The surface that this antibody Fv covers on its target, a YbaK/aminoacyl-tRNA synthetase-associated domain-containing protein from the Microgenomates group, is made up of helical segments, strands and adjoining loops. It presents leucine, isoleucine and methionine side chains among lysines and acidic residues. The structures and outcomes described here are computed rather than measured, so every effect on binding is a prediction.

Target sequence: MNPQTIKQYIKNKNLDVEFFEHRDIDALTTNGAVLATGAKPENILKVLLFIDNGGNKAIAVIQGSRKVDTKKIPGLKKPDLASPDQVKKFLNGQIGGLAPIALPDGIKKIIDKGILELDFVYGSGGSRYTSIKLNPKIILEQPNCMIMDIAKE

Starting Fv: VH: QVQLVQSGAEVKKPGASVKVSCKASGYNVKYSSAHWVRQAPGQRLEWMGWIIMIRDYERYSQKFQDRVTITRDTSTTTAYMELSSLRSEDTAVYYCALFFFTSDEYGLHIWGQGTMVTVSS VL: DIVMTQSPDSLAVSLGERATINCKSSQSLYKSSWNQIFLAWYQQKPGQPPNLLIYWASNRASGVPDRFSGSGSGTDFTLTISSLQAEDVAVYYCHQLLQEPLTFGGGTKVEIK

The two are predicted to dock like this:
């Protein structure tokens, strides 16, 4: 995924998603994303790929202000956060540039319940220099999603 | 402990509408979806749709899509199901049930007591 | 729609004996991305709402006695009551949660003989 593919996805599905560029502001970190969007940290999402030794995969979507408790991800055993090469291989993306939409149908998506508290959220637009603003229900409408409690206390 | 309390029995004429309420109380009830399931006398359970208790995100069975509206009130943790253009075959017990996002048990764990809706001419 | 077919429609079993209830789906309920079978079993006693017994085809819900077990894969599923008790007189339903509409089986009535 990249900014062009995210824009095309939004257009093709006629989604109510705002797309914008922040040319000189790298949103790799939550602080960078706050600067780039003006959003509160709790409204900023991160998208993480986890892989275990058996090759089982899960995509976690969670607020940037929280951490994933990997013990709460079903069907994975002691998973690790995916490497840059694995993110490129399996998602055709880069770390810090993974959008919460246009994700592969065949990989399960675990959406943290904390997102349900928010009227809108911000995520990557397919690069570290692009963002999207959307209602969380657009994320939930993707194939292979389940809402779960996956945050660390 | 989680409890679901539904509104009382209703008798309706064909062509009318009915709105059944389902009030949830207890820990974490807002992190759930409320499902509506009906059971006509001597027949199987029939899924009608669901709504997220904290967000306006609902799904309907295609069979009922034109006649059913499922809504919620987050402040009272209450779900509602309204069925319009009633027919005699809509005579059934209507249940609400919760699916908890915080539970490992993938199913409809907590059920209301049911609401009998009788449609007679 | 996924059609859920239960057999038998009714079953009479002596106290302490084994009851076996079958459920067949019109398509596989297994999803490889989850490594799970999207099937639940419910018990409905007369005049009461259903109660969840089994989730993911074989997992007992909290508080469900050991005599209840679920098994099966693909399209063929079984609920077994290893030693029938008086309180087990009920109708039992299978339920698929793989895709909407979330359909139920026709039910199996279990009685004491």
């Amino acid at each position: 995924m990249n900014p062009q593919t995210i824009k095309q996805y939004i257009k093709n599905k006629n989604l109510d998603v705002e797309f914008f560029e922040h040319r000189d502001i790298d949103a790799l970190t939550t602080n960078g994303a706050v600067l780039a969007t003006g959003a509160k940290p709790e409204n900023i999402l991160k998208v993480l790929l986890f892989i275990d030794n058996g090759g089982n995969k899960a995509i976690a979507v969670i607020q940037g202000s929280r951490k994933v408790d990997t013990k709460k991800i079903p069907g994975l055993k002691k998973p690790d956060l995916a490497s840059p090469d694995q993110v490129k291989k399996f998602l055709n993306g880069q770390i810090g540039g993974l959008a919460p939409i246009a994700l592969p149908d065949g990989i399960k998506k675990i959406i943290d319940k904390g997102i349900l508290e928010l009227d809108f959220v911000y995520g990557s637009g397919g690069s570290r220099y692009t963002s999207i603003k959307l209602n969380p229900k657009i994320i939930l409408e993707q194939p292979n999603c389940m809402i779960m409690d996956i945050a660390k206390e | 402990q989680v409890q679901l309390v539904q509104s009382g029995a209703e008798v309706k004429k064909p062509g009318a509408s009915v709105k059944v309420s389902c009030k949830a109380s207890g820990y974490n009830v807002k992190y759930s979806s409320a499902h509506w399931v009906r059971q006509a006398p001597g027949q199987r359970l029939e899924w009608m749709g669901w709504i997220i208790m904290i967000r306006d995100y609902e799904r309907y069975s295609q069979k009922f899509q034109d006649r059913v509206t499922i809504t919620r009130d987050t402040s009272t943790t209450t779900a509602y199901m309204e069925l319009s253009s009633l027919r005699s075959e809509d005579t059934a017990v209507y249940y609400c049930a919760l699916f908890f996002f915080t539970s490992d048990e993938y199913g409809l764990h907590i059920w209301g007591q049911g609401t009998m809706v009788t449609v007679s001419s | 729609d996924i059609v859920m077919t239960q057999s038998p429609d009714s079953l009479a079993v002596s106290l302490g004996e084994r009851a076996t209830i079958n459920c067949k789906s019109s398509q596989s309920l297994y999803k490889s991305s989850w490594n799970q079978i999207f099937l639940a079993w419910y018990q409905q006693k007369p005049g009461q709402p259903p109660n969840l017994l089994i989730y993911w085809a074989s997992n007992r819900a909290s508080g469900v006695p050991d005599r209840f077990s679920g098994s099966g894969s693909g399209t063929d599923f079984t609920l077994t009551i290893s030693s029938l008790q008086a309180e087990d007189v009920a109708v039992y339903y299978c339920h698929q949660l793989l895709q909407e509409p979330l359909t139920f089986g026709g039910g199996t009535k279990v009685e004491i003989k």

HC and LC mark residues of the binder's heavy and light chains, numbered sequentially along each chain rather than by an antibody convention. Residues without a chain label belong to the target. In the starting model, CDR-H1 and CDR-H2 meet the helical residues K113, L116, E117, K137, L140 and E141. CDR-H3 reaches from K113 and L116 to the strand residues M146 and I147, and CDR-L1 lies around the loop residue N144. Each candidate is made from the running best and compared with it, beginning with this Fv.

The first candidate combines T to I at HC position 102, in CDR-H3, with K to L at LC position 31, in CDR-L1. The threonine rests against K113, and the lysine hydrogen-bonds to N144. The pair is predicted to be severely damaging, and the starting Fv remains the running best. No reliable binding geometry emerges. Leucine cannot make the lysine's side-chain hydrogen bond, and isoleucine adds nonpolar bulk beside a charged residue, so either mutation could be responsible.

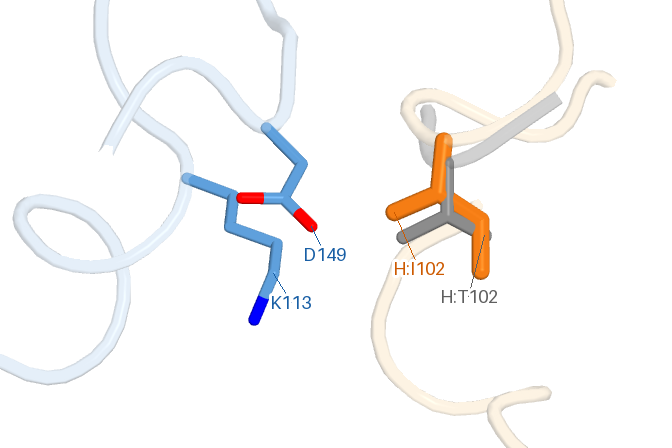
T to I at HC position 102 near K113 and D149, with the old side chain in gray, the new one in orange and target residues in blue. Only one of the repeated predictions is pictured each time, with dashes for its possible hydrogen bonds; the text counts only contacts that most of the models share.

Y to R at HC position 57 replaces a CDR-H2 tyrosine that lies against K137, L140 and E141. Computed binding goes down sharply, and the mutation is dropped. The model cannot place this Fv with any certainty. Although arginine could in principle pair with E141, it lacks a broad ring to cover L140 and brings positive charge toward K137, which may explain the loss.

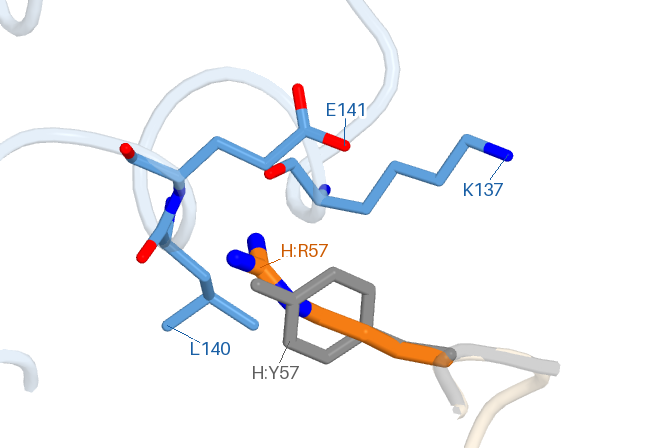
Y to R at HC position 57, overlaid on the running best's pose, with K137, L140 and E141.

Within CDR-H2, I to E at HC position 52 is paired with Y to H at HC position 57. The isoleucine touches L116, while the tyrosine covers K137, L140 and E141. The calculation strongly disfavors this candidate, and it is set aside. The Fv shifts on the target, neither new side chain keeps a stable contact, and HC R55 loses its hold on L116 and D119. In the shifted pose HC T102 meets D149, LC N35 meets N56, and LC W34 forms a backbone hydrogen bond with K108. These additions apparently cannot make up for loosening CDR-H2 from the helical surface.

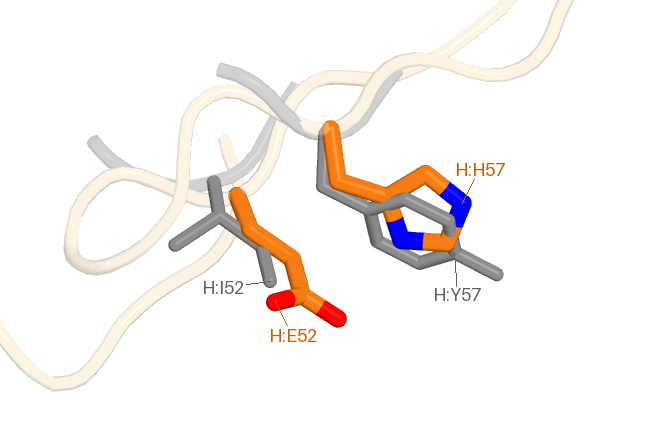
I to E at HC position 52 and Y to H at HC position 57, with the earlier binder overlaid on the candidate's pose.

The next candidate carries Y to V at HC position 57 and W to V at LC position 34. The tyrosine sits on the helix bearing L140; the CDR-L1 tryptophan spreads over P74, K108, I110, N144 and M146 and hydrogen-bonds to N144. The modelled interaction gets much weaker, so neither mutation is kept. No well-defined complex results, plausibly because valine is too small to cover either surface, although the two effects cannot be separated.

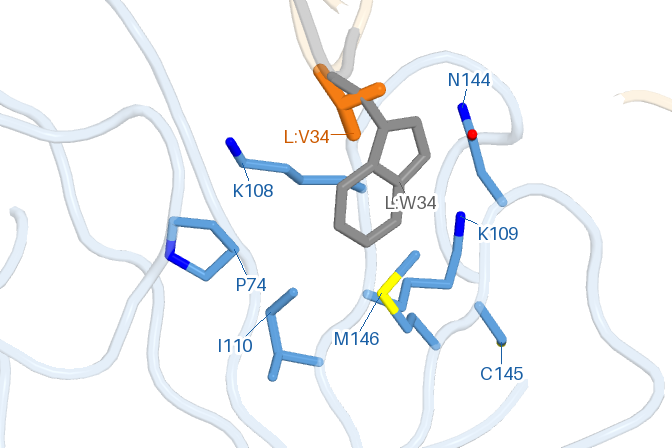
W to V at LC position 34, overlaid on the running best's pose, among target residues including P74, K108, I110, N144 and M146.

Y to F at HC position 31, in CDR-H1, accompanies T to I at HC position 102. Both original residues contact K113, and the tyrosine also lies against E117 and hydrogen-bonds to it. Computed binding falls steeply, leaving the running best unchanged. The new contacts are uncertain. Loss of the tyrosine hydroxyl is one possible cause; the isoleucine, shared with the first candidate but not isolated in either, is another.

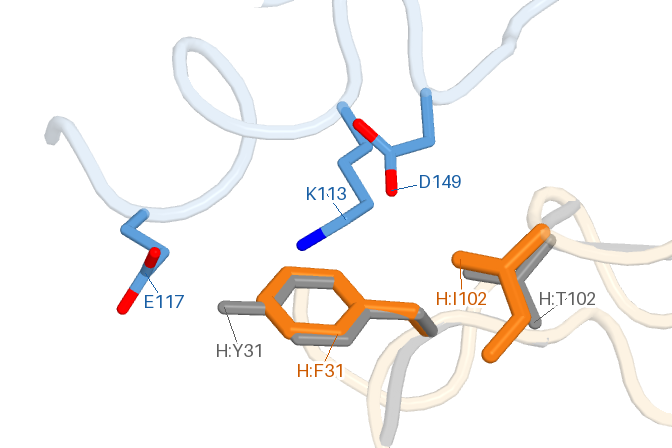
Y to F at HC position 31 and T to I at HC position 102, with K113, E117 and D149.

Another candidate joins A to S at HC position 34 with F to L at HC position 101. The CDR-H1 alanine has no lasting target contact, whereas the CDR-H3 phenylalanine rests on L116 and I147. This combination is heavily disfavored by the calculation and is discarded. Its placement on the target is unresolved. Leucine may fill the hydrophobic site less well than the ring does, though an effect of serine on the antibody's own structure cannot be excluded.

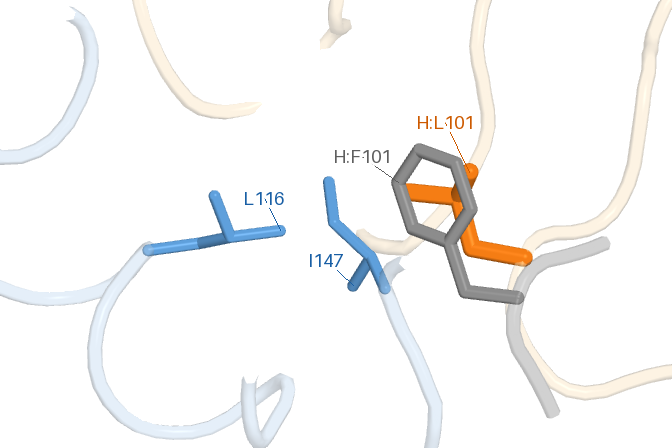
F to L at HC position 101, beside L116 and I147.

On its own, F to Y at HC position 101 adds a hydroxyl to the ring that contacts L116 and I147. The mutation is predicted to be highly damaging, and phenylalanine stays. No dependable pose is found. A likely reading is that this nonpolar site offers the hydroxyl neither room nor a hydrogen-bonding partner.

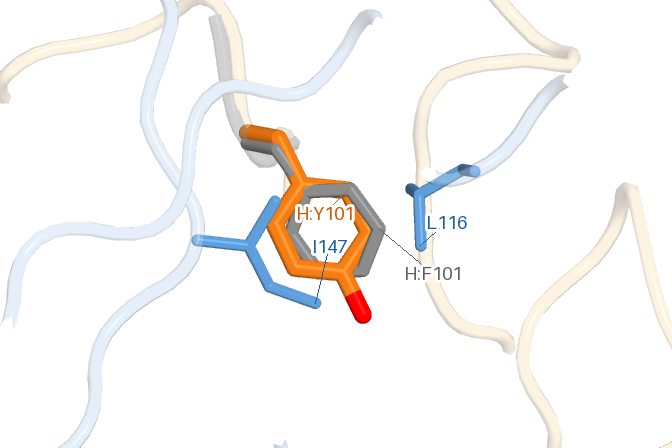
F to Y at HC position 101, overlaid on the running best's pose, with L116 and I147.

Y to N at HC position 31 exchanges the tyrosine that spans K113 and E117 and hydrogen-bonds to the glutamate. The modelled interaction becomes far weaker, and the tyrosine is retained. The model settles on no clear arrangement. Asparagine can form hydrogen bonds, but it probably lacks the reach and flat surface needed to lie along these long side chains.

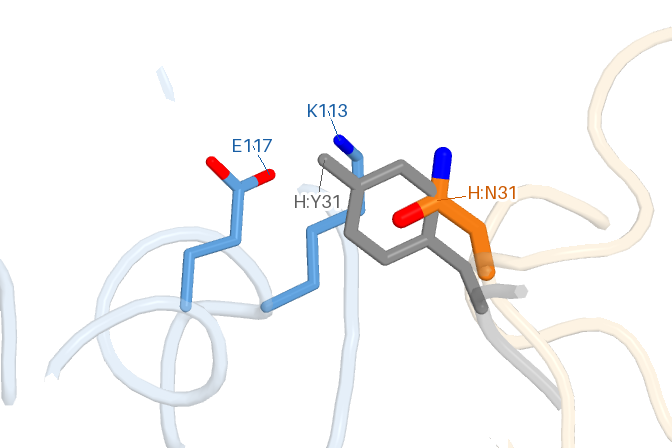
Y to N at HC position 31, beside K113 and E117.

In CDR-H2, I to T at HC position 54 comes with Y to G at HC position 57. The isoleucine leans on L116, and the tyrosine on K137, L140 and E141. Computed binding goes down by a wide margin, and the pair is rejected. No contacts can be assigned with confidence. Both mutations remove nonpolar surface, and glycine may also make the loop more flexible.

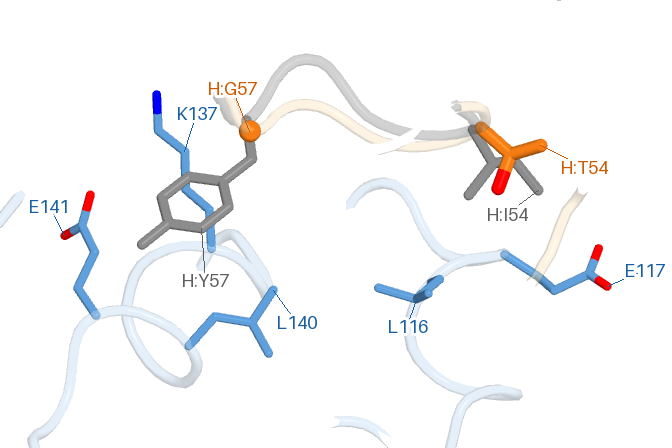
I to T at HC position 54 and Y to G at HC position 57, overlaid on the running best's pose, with L116, E117, K137, L140 and E141.

K to H at HC position 30 is tested with I to W at HC position 54. The CDR-H1 lysine forms a salt bridge with E117, next to the isoleucine's partner L116. Together they are predicted to be very damaging, and neither is carried forward. The binding mode is left undetermined. A mostly neutral histidine would be a poor substitute in the salt bridge, and tryptophan may crowd L116.

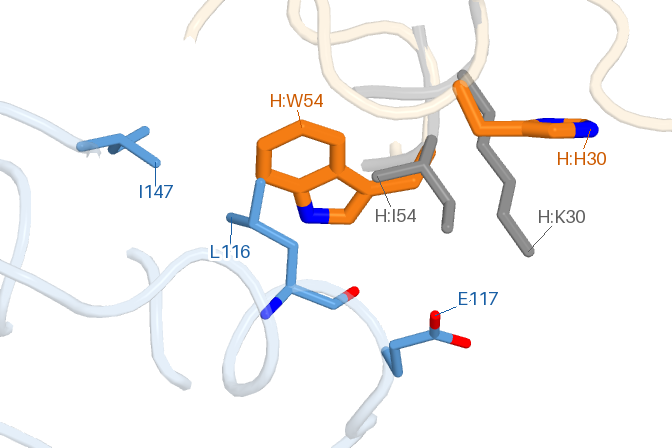
K to H at HC position 30 and I to W at HC position 54, overlaid on the running best's pose, with L116, E117 and I147.

I to V at HC position 54 is combined with F to N at LC position 38. The isoleucine contacts L116, while the CDR-L1 phenylalanine only grazes M146. The calculation strongly disfavors the pair, so the starting Fv stands. No credible complex is obtained. The direct contacts hardly explain so large an effect; the phenylalanine might support neighboring loops, or the fit at L116 might be unusually exacting.

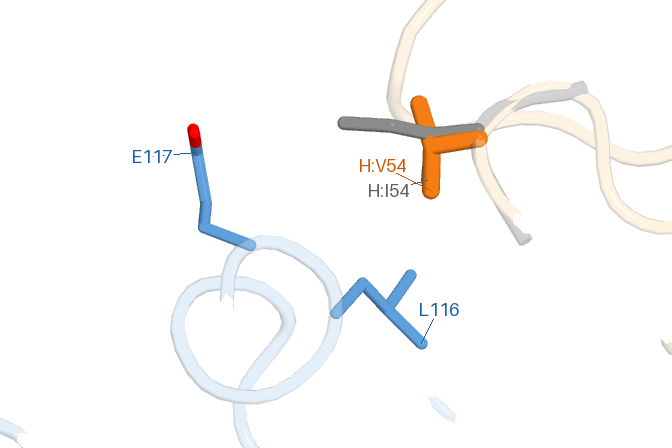
I to V at HC position 54, overlaid on the running best's pose, with L116 and E117.

D to G at HC position 104 removes a CDR-H3 side chain that has no persistent contact with the target. Computed binding goes up, and this candidate becomes the running best. Glycine makes no stable contact either, but LC W56, in CDR-L2, now rests on M146. The benefit is presumably indirect: losing a charge or gaining backbone freedom may let the surrounding loops settle against the strand.

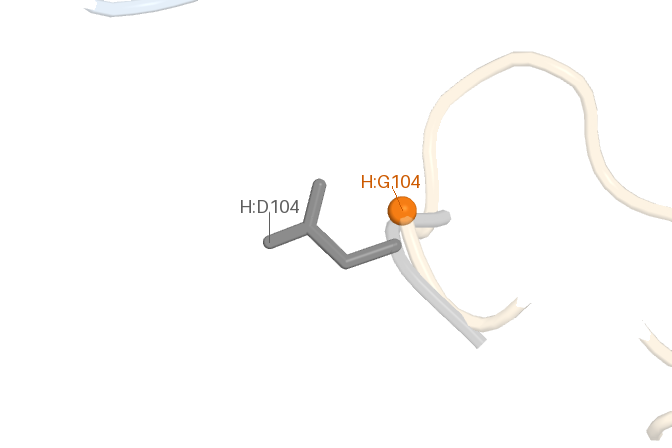
D to G at HC position 104.

With HC G104 in place, the next candidate introduces I to Y at HC position 54 and F to K at HC position 101. Both original residues touch L116, and the phenylalanine also touches I147. The modelled interaction weakens greatly, and both mutations are dropped. The Fv has no trustworthy placement. A charge at the hydrophobic site is probably costly, consistent with the earlier response to a hydroxyl there, but the bulkier residue at HC position 54 may contribute.

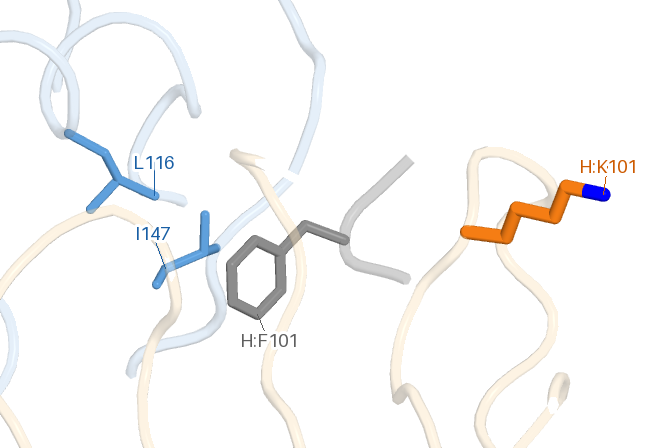
F to K at HC position 101, overlaid on the running best's pose, with L116 and I147.

F to I at HC position 99, in CDR-H3, is paired with E to Y at LC position 100, in CDR-L3. Neither original residue steadily engages the target. The pair is predicted to be advantageous and joins HC G104 in the running best. The new side chains also lack stable target contacts, yet hydrogen bonds appear elsewhere: HC Y57 reaches the backbone of L140, HC F101 pairs backbone to backbone with D149, and LC W34 makes a backbone bond with K108. This suggests a subtle reseating of the loops, which cannot be credited to either mutation alone.

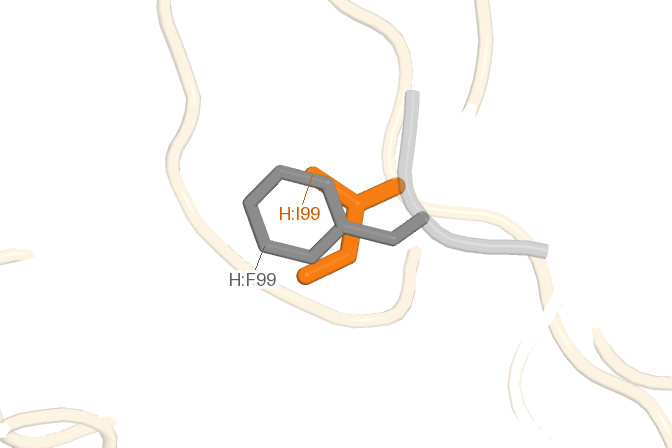
F to I at HC position 99.

R to L at HC position 55 replaces a CDR-H2 arginine that, in the running best, lies against L116, forms a salt bridge with D119 and hydrogen-bonds to the backbone of L116, E117 and L118. The mutation is predicted to be tolerated, with computed binding about level, and the running best keeps its arginine. Leucine contacts K137 instead, and HC T102 picks up D149. Exposed polar bonds compete with water, so the arginine's network may be worth little more than the packing that replaces it.

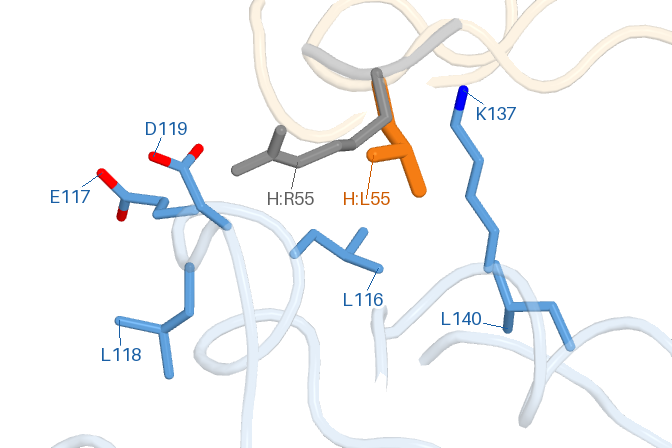
R to L at HC position 55, with L116, E117, L118, D119, K137 and L140.

R to M at HC position 55 replaces the same arginine, with its contacts from L116 through D119. This mutation is favored by the calculation and enters the running best. Methionine touches both L116 and K137, and HC T102 again meets D149. Because leucine also brings the K137 and D149 contacts, the advantage probably comes from methionine's longer, flexible side chain reaching K137 without leaving L116.

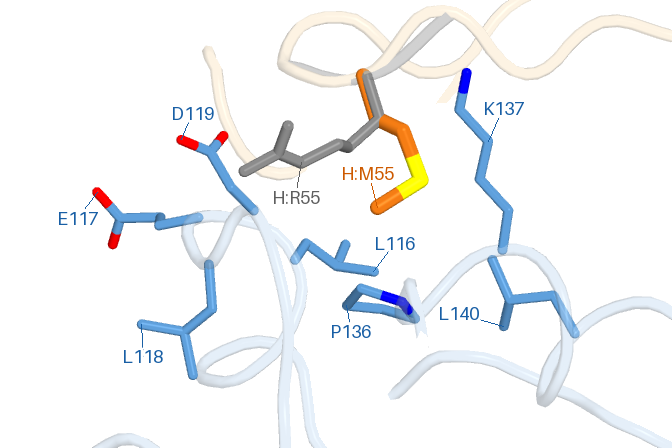
R to M at HC position 55, among target residues including L116, D119, P136, K137 and L140.

The best design overall carries R to M at HC position 55, F to I at HC position 99, D to G at HC position 104 and E to Y at LC position 100. Its modelled interaction is much stronger than that of the starting Fv, and its interface is predicted with confidence.

Final Fv: VH: QVQLVQSGAEVKKPGASVKVSCKASGYNVKYSSAHWVRQAPGQRLEWMGWIIMIMDYERYSQKFQDRVTITRDTSTTTAYMELSSLRSEDTAVYYCALIFFTSGEYGLHIWGQGTMVTVSS VL: DIVMTQSPDSLAVSLGERATINCKSSQSLYKSSWNQIFLAWYQQKPGQPPNLLIYWASNRASGVPDRFSGSGSGTDFTLTISSLQAEDVAVYYCHQLLQYPLTFGGGTKVEIK

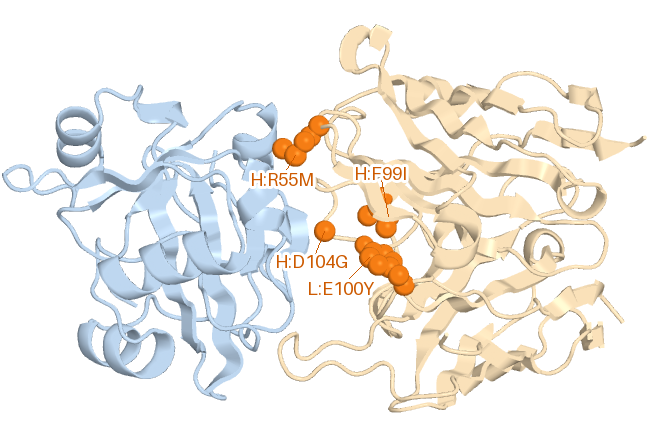
The whole final complex, with the target in pale blue, the binder in pale orange and the side chains that differ from the start as orange spheres.

The predictions favor a binder that covers this target's hydrophobic residues with closely fitting nonpolar and aromatic side chains. Single mutations give the clearest evidence: phenylalanine at HC position 101 over L116 and I147, tyrosine at HC position 57 along K137, L140 and E141, tyrosine at HC position 31 across K113 and E117, and methionine at HC position 55 between L116 and K137. In the final model, HC I52 contacts I147, HC I54 contacts L116 and E117, and LC W34, LC W56 and HC Y106 gather around M146. Polar support includes salt bridges from HC K30 to E117 and from HC R59 to E141, and a hydrogen bond from LC K31 to N144. These further assignments rest on modelled contacts or paired mutations and are less certain.

The calculations argue against adding a hydroxyl at HC position 101 or trading the tyrosines at HC positions 31 and 57 for asparagine and arginine, respectively. More tentatively, they discourage shrinking LC W34 or altering the size or polarity of HC I52, HC I54 and HC T102. They favor keeping the aromatic contacts intact while adjusting loop positions that do not themselves hold the target, with glycine at HC position 104 and, as a pair, isoleucine at HC position 99 and tyrosine at LC position 100.